Student: How does a binder grip a site where greasy side chains sit among charged ones, mostly on loops with backbone groups to satisfy? The target is a Bacteroidota protein containing a thiol:disulfide interchange protein DsbD N-terminal domain, and the binder is a nanobody.

Target: MALNAQLINPVSWTFSAKKLGTNTYEIHMTATIQDGWHLYSQNQPEDAIAIPTTFTINPNPLIKLNGKVKEKGKLEKFIDKTLDLSANQYSDKVEFMQVVNLKGKAKTNFSGSVEYQTCDNKKCLPPKTVNFNVALN

Starting nanobody: QVQLQESGGGLVQAGGSLRLSCAASGNEFILYRTGWYRQAPGKEREFVAAINIYEYIHYADSVKGRFTISRDNAKNTVYLQMNSLKPEDTAVYYCASNIPIYWGQGTQVTVSS

Structure prediction before any mutation:
Amino acid sequence: MALNAQLINPVSWTFSAKKLGTNTYEIHMTATIQDGWHLYSQNQPEDAIAIPTTFTINPNPLIKLNGKVKEKGKLEKFIDKTLDLSANQYSDKVEFMQVVNLKGKAKTNFSGSVEYQTCDNKKCLPPKTVNFNVALN
Amino acid sequence: QVQLQESGGGLVQAGGSLRLSCAASGNEFILYRTGWYRQAPGKEREFVAAINIYEYIHYADSVKGRFTISRDNAKNTVYLQMNSLKPEDTAVYYCASNIPIYWGQGTQVTVSS
Repeated sequence: MALNAQLINPVSWTFSAKKLGTNTYEIHMTATIQDGWHLYSQNQPEDAIAIPTTFTINPNPLIKLNGKVKEKGKLEKFIDKTLDLSANQYSDKVEFMQVVNLKGKAKTNFSGSVEYQTCDNKKCLPPKTVNFNVALN
Repeated sequence: QVQLQESGGGLVQAGGSLRLSCAASGNEFILYRTGWYRQAPGKEREFVAAINIYEYIHYADSVKGRFTISRDNAKNTVYLQMNSLKPEDTAVYYCASNIPIYWGQGTQVTVSS
């Protein structure tokens, strides 16, 4: 839909937690991407100028982050030799996953934001930020 | 629709300098990724330099150390400062923005020996 005053929104996010064991959760931050659009990996080639997806996780003294945010999806290595561009990107669906350990038994929340940019073959949208707040316990 | 306008080309002696500008116009569209490309007579278009909105920069090896790309977000403009120019830099210089690619009309740079 080509509307001047409205944002095109080709990405739907869901945020959830999966319990892996005692005091251990895997946070799933999943992007579902409309056909014809793509989202960029957190990890870009050295000279890439694509805007990577970036997570900002709010500090929480009850939560310890275990490792980095991981990606699960069909990674596409985009190359355009005419423009000397390369980028790591996803279509259809990508899951970003953070393992966390709880320090204690109280209920708490895993929260933060994700900044991302989406493009199709013709245009890029402005980078957007989505906030998330996932309950644990 | 985004429109790109190059300016700043011209004739210069070897060793001289020129500053090219690429100004974007149109609605609210911002130069998220902007690059400079050049095409000499009888050659394929080649990449020169690119910059994104967060000022990540990439240069072609042939221009590193001589050319500097920069941006002015308030003016929605990207610049290419070309120093120590050589006859081999003679070309039509184009700016291009984003994916999809919007191209300017080009500005001629001629470097005489």

Tutor: It has to cover nonpolar surface while offering partners to the polar groups it buries. Every structure and outcome here is a computed prediction that only experiments could confirm. Numbering runs sequentially along each chain, with no antibody scheme.

Student: The binder's R33, in CDR1, hydrogen-bonds to target Y40 and rests against I49 and A50. What does R33Y do?

Tutor: Predicted binding is about unchanged, so the start remains the running best. The tyrosine cannot be placed reliably, leaving its contacts unknown.

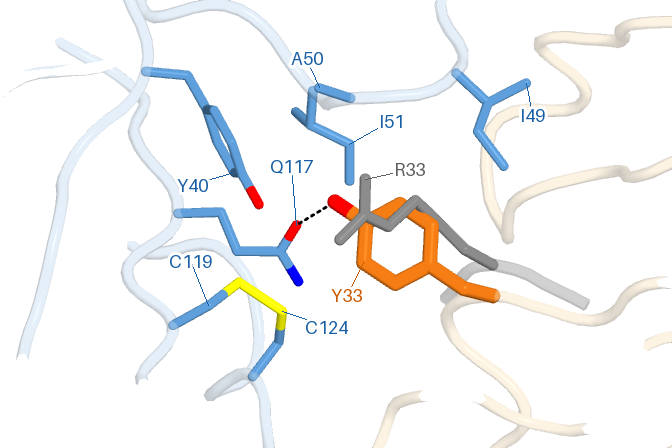
R33Y near target Y40, I49 and A50, with the old side chain gray, the new one orange and target residues blue. Only one of the repeated predictions is pictured each time, with dashes for its possible hydrogen bonds; only those that persist from model to model count as bonds in the text.

Student: H58, in CDR2, touches target D47 and hydrogen-bonds to D84. What about H58Y?

Tutor: That is expected to hurt, and histidine stays. The tyrosine's position is uncertain, but it may sacrifice the bond to D84.

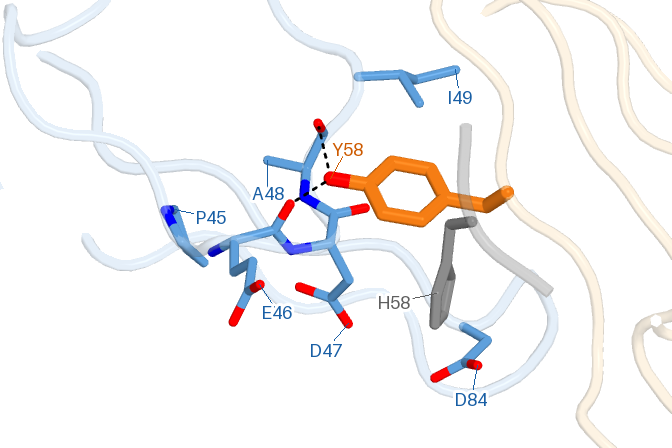
H58Y beside target D47 and D84.

Student: N98, in CDR3, has no consistent target contact. How does N98L fare?

Tutor: The modelled interaction gets stronger, making this the running best. Leucine reaches target L83 and L85, probably burying nonpolar surface that asparagine suits poorly.

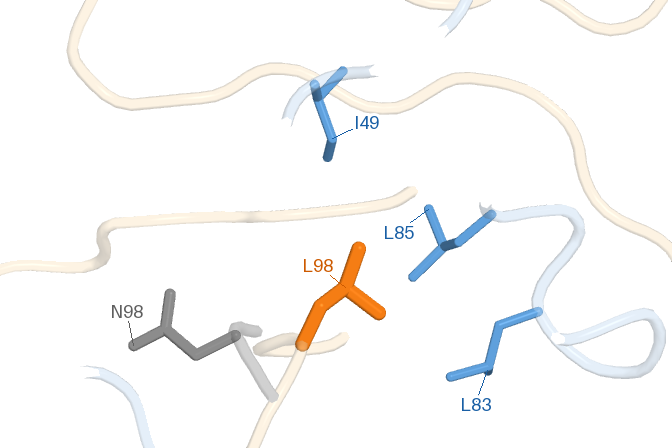
N98L with target L83 and L85.

Student: Back at H58, next to target D47 and D84, what does H58K give?

Tutor: No real change in predicted binding, so it is not kept. Lysine touches D47, forms a salt bridge with D84 and bonds to that residue's backbone. The cost of stripping water from the charges may offset the gain.

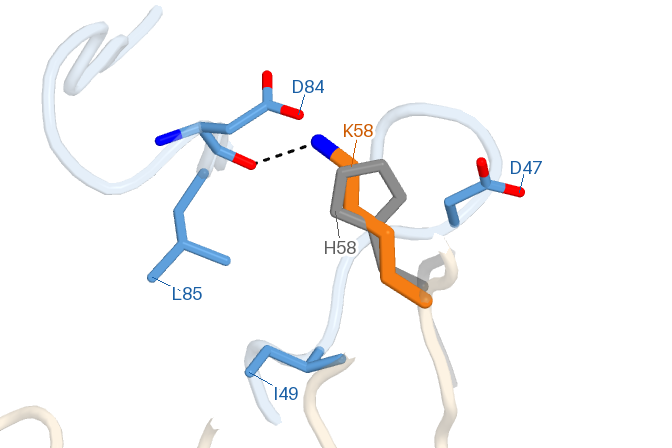
H58K with target D47 and D84.

Student: Binder Y32 lies against target P126 and P127, N52 touches I49 and bonds to its backbone, and L98 meets L83 and L85. What if Y32W, N52H and L98V come together?

Tutor: They are predicted to destabilize the complex greatly, and all are dropped. None of the new side chains has a dependable position, and this trial cannot apportion the blame.

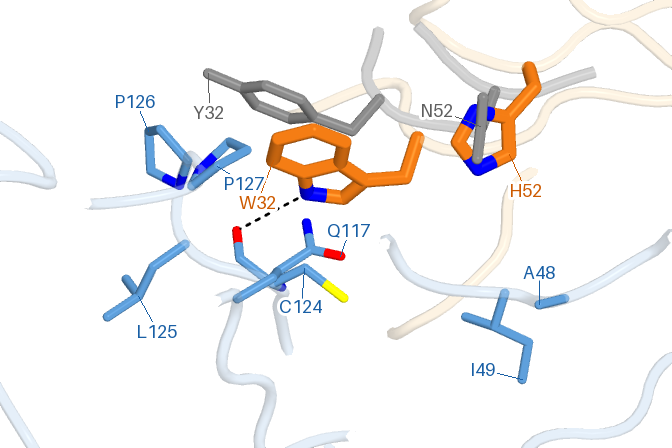
Y32W and N52H near target I49, P126 and P127.

Student: And N52F alone, replacing that partner of the target's I49 backbone?

Tutor: It is predicted to impair binding severely, so asparagine stays. Where the ring would sit is unclear, but it cannot make a side-chain hydrogen bond like asparagine's and may crowd the loop.

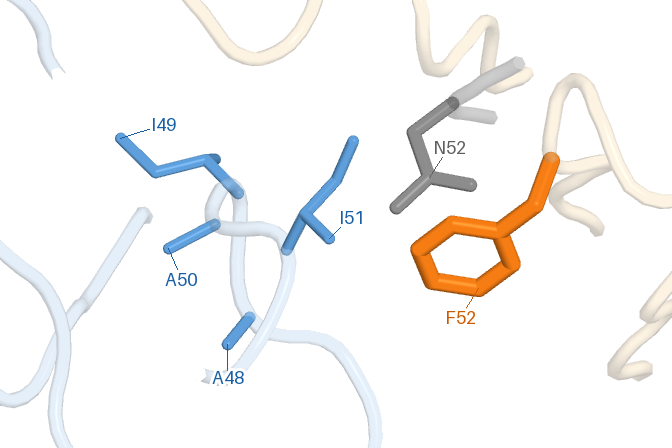
N52F beside target A48, I49, A50 and I51.

Student: R33 still contacts target Y40, I49 and A50. What does R33Y do with L98 present?

Tutor: Here it is predicted to boost binding greatly, and it joins the running best. Tyrosine nestles against target I49, A50, I51 and C124, hydrogen-bonding to Q117 and the I51 backbone. Binder Y32 also gains contact with target C124 and L125. Only N98L separates this from the earlier R33Y trial, so leucine may steady an arrangement in which the ring fits. A mutation's value can depend on its background.

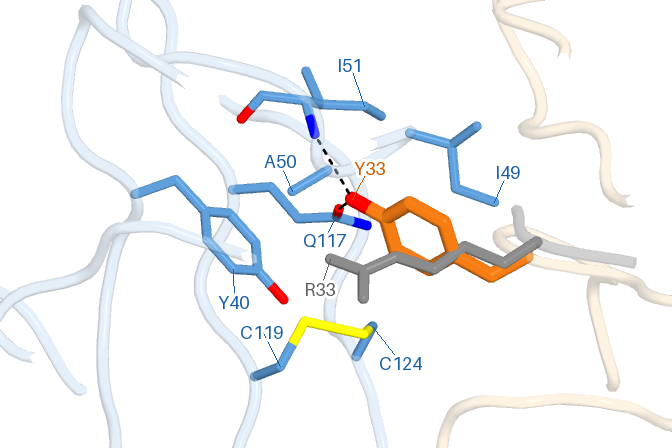
R33Y among target I49, A50, I51, Q117 and C124.

Student: P100, in CDR3, leans on target K122. What happens with P100T?

Tutor: The modelled interaction gets weaker, and proline is retained. Threonine keeps that contact and adds hydrogen bonds to the backbone of K122 and K123, so contacts don't explain the loss. Perhaps proline's rigidity holds CDR3 in shape.

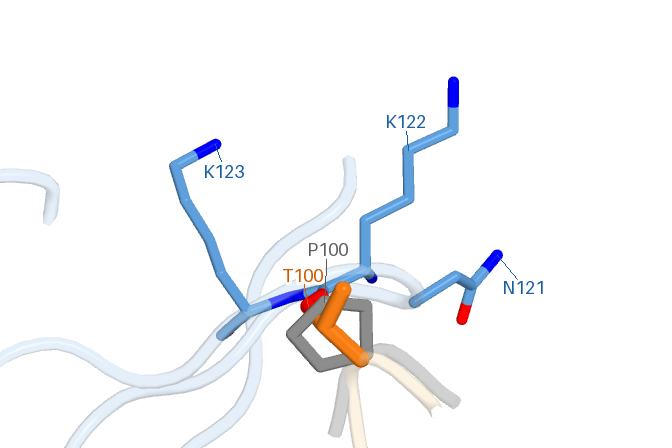
P100T next to target K122 and K123.

Student: Y33 touches target I49, A50, I51 and C124, with bonds to Q117 and the I51 backbone. How about Y33L?

Tutor: It is predicted to diminish binding sharply, so tyrosine stays. Leucine touches only I49. Greasiness alone seems insufficient without the ring's reach and its hydroxyl.

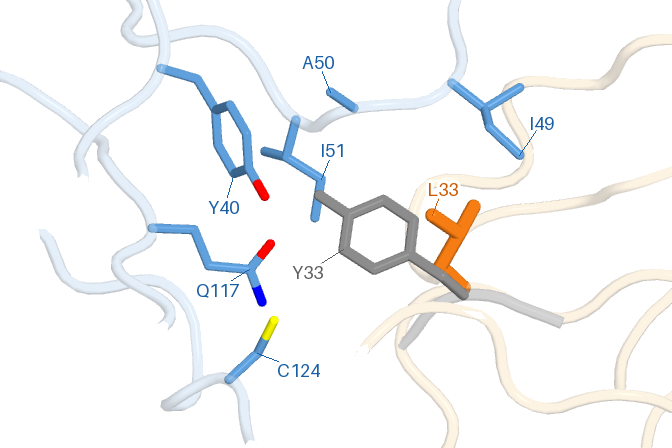
Y33L with target I49, I51, Q117 and C124.

Student: I57, in CDR2, only grazes target I49. What does I57V change?

Tutor: Modelled binding holds about level, and the running best stands. Valine is just as peripheral. Binder Y56 loses contact with target P52, apparently at little cost.

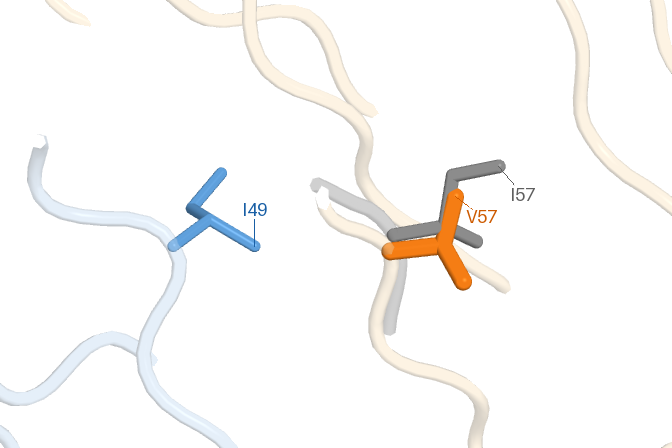
I57V near target I49.

Student: F29, in CDR1, has no lasting contact, Y56 in CDR2 rests on target I49 and P52, and H58 meets D47 and D84. What about F29D, Y56K and H58K together?

Tutor: The combination is predicted to improve binding, and all three carry forward. K56 touches I49 and bonds to the backbone of target E46 and A48, K58 again pairs with D84, and D29 makes no steady contact. Lysines plausibly suit this acidic region, but H58K alone was neutral earlier, and no single mutation can take the credit.

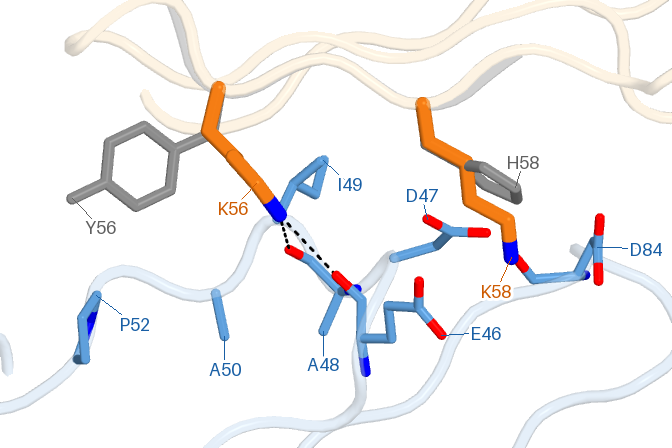
Y56K and H58K with target E46, D47, A48, I49 and D84.

Student: T34, in CDR1, makes no regular contact, and I57 just brushes target I49. What do T34M and I57A do together?

Tutor: They are predicted to stabilize the complex, giving a new running best. M34 still lacks a steady partner, A57 still skims I49, and binder K56 loses its bond to target E46. The contacts don't account for the gain, and neither mutation is isolated.

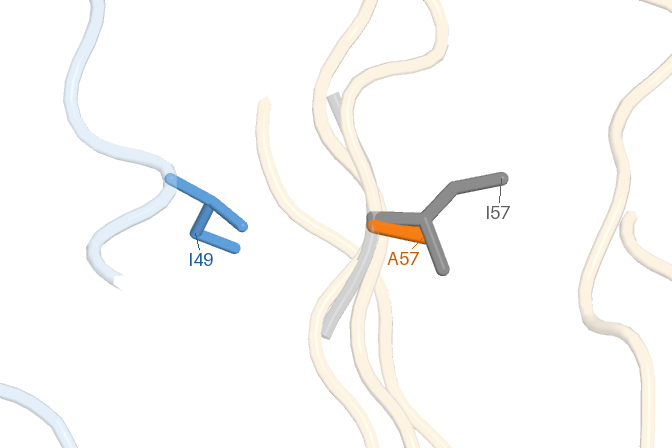
I57A near target I49.

Student: Y54, in CDR2, sits against target I51 and E115 and hydrogen-bonds to the latter. And Y54W?

Tutor: That mutation is expected to hurt, so it is discarded. Tryptophan keeps only the I51 contact. Binder K56 regains its bond to target E46, but losing tyrosine's link to E115 probably matters more.

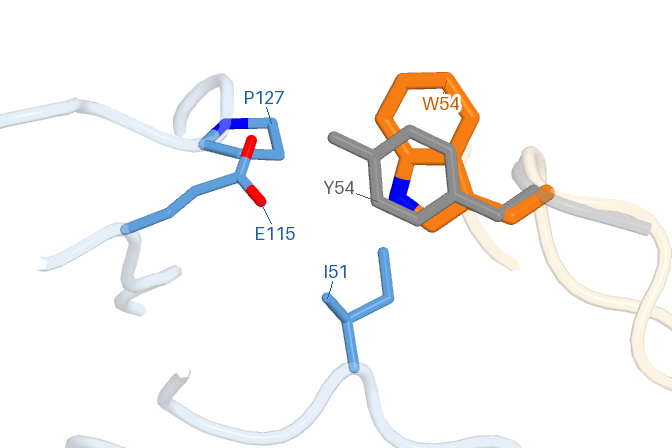
Y54W beside target I51 and E115.

Student: With A57 scarcely reaching target I49, what does A57G do?

Tutor: It makes little predicted difference, and alanine remains. Glycine has the same marginal contact, suggesting that this side chain contributes little directly.

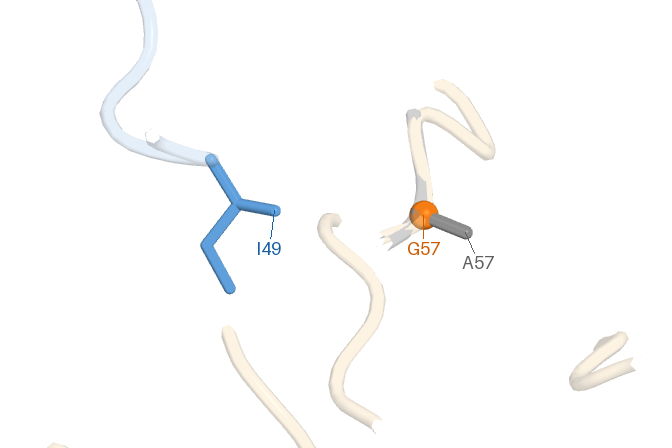
A57G near target I49.

Student: Y32 lies along target C124, L125, P126 and P127. What about Y32V?

Tutor: It is predicted to impair binding and is not adopted. Valine only brushes target I51, Q117, C124 and L125. It is probably too short to cover the prolines, which pair well with aromatic rings.

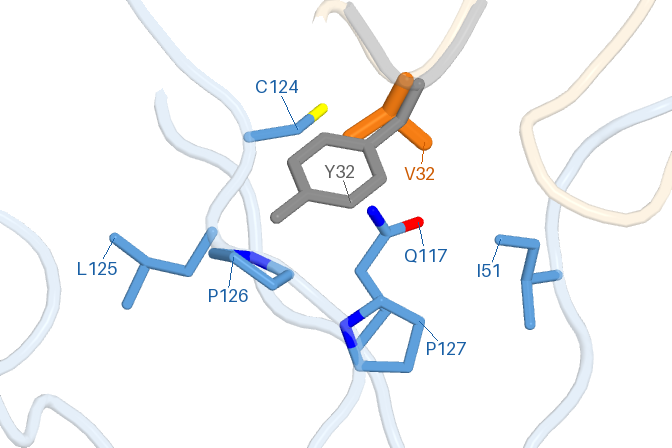
Y32V with target C124, L125, P126 and P127.

Student: Which design comes out best overall?

Tutor: The one carrying F29D, R33Y, T34M, Y56K, I57A, H58K and N98L. Its predicted binding is far stronger than the start's, and its interface is modelled with confidence.

Its sequence: QVQLQESGGGLVQAGGSLRLSCAASGNEDILYYMGWYRQAPGKEREFVAAINIYEKAKYADSVKGRFTISRDNAKNTVYLQMNSLKPEDTAVYYCASLIPIYWGQGTQVTVSS

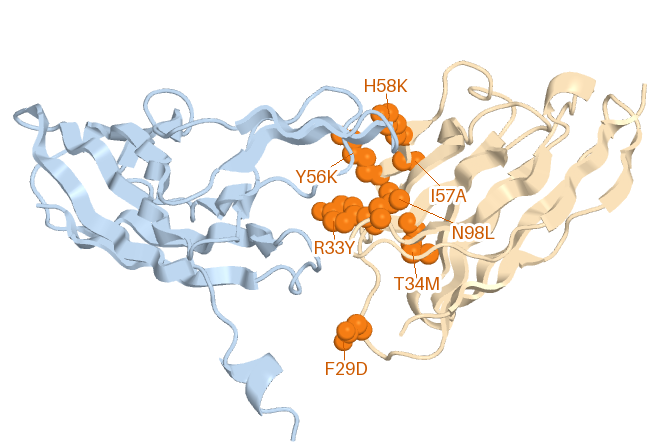
The final complex, with the target pale blue, the binder pale orange and side chains that differ from the start as orange spheres.

Student: So what does this target want from a binder?

Tutor: The predictions favor tyrosines at binder positions 32, 33 and 54: Y32 over the target's C124 to P127 stretch, Y33 bonding to Q117 and the I51 backbone, and Y54 bonding to E115. They favor small, polar N52 at the target's I49 backbone, and nonpolar L98 at its L83 and L85 patch, where binder Y37, I101 and W103 also gather. Lysines at 56 and 58 fit the acidic edge, though their support comes only from a combination.

They argue against smaller aliphatic residues at 32 or 33, phenylalanine at 52, tryptophan at 54, tyrosine at 58 and threonine in place of P100. Position 57 appears tolerant of smaller side chains.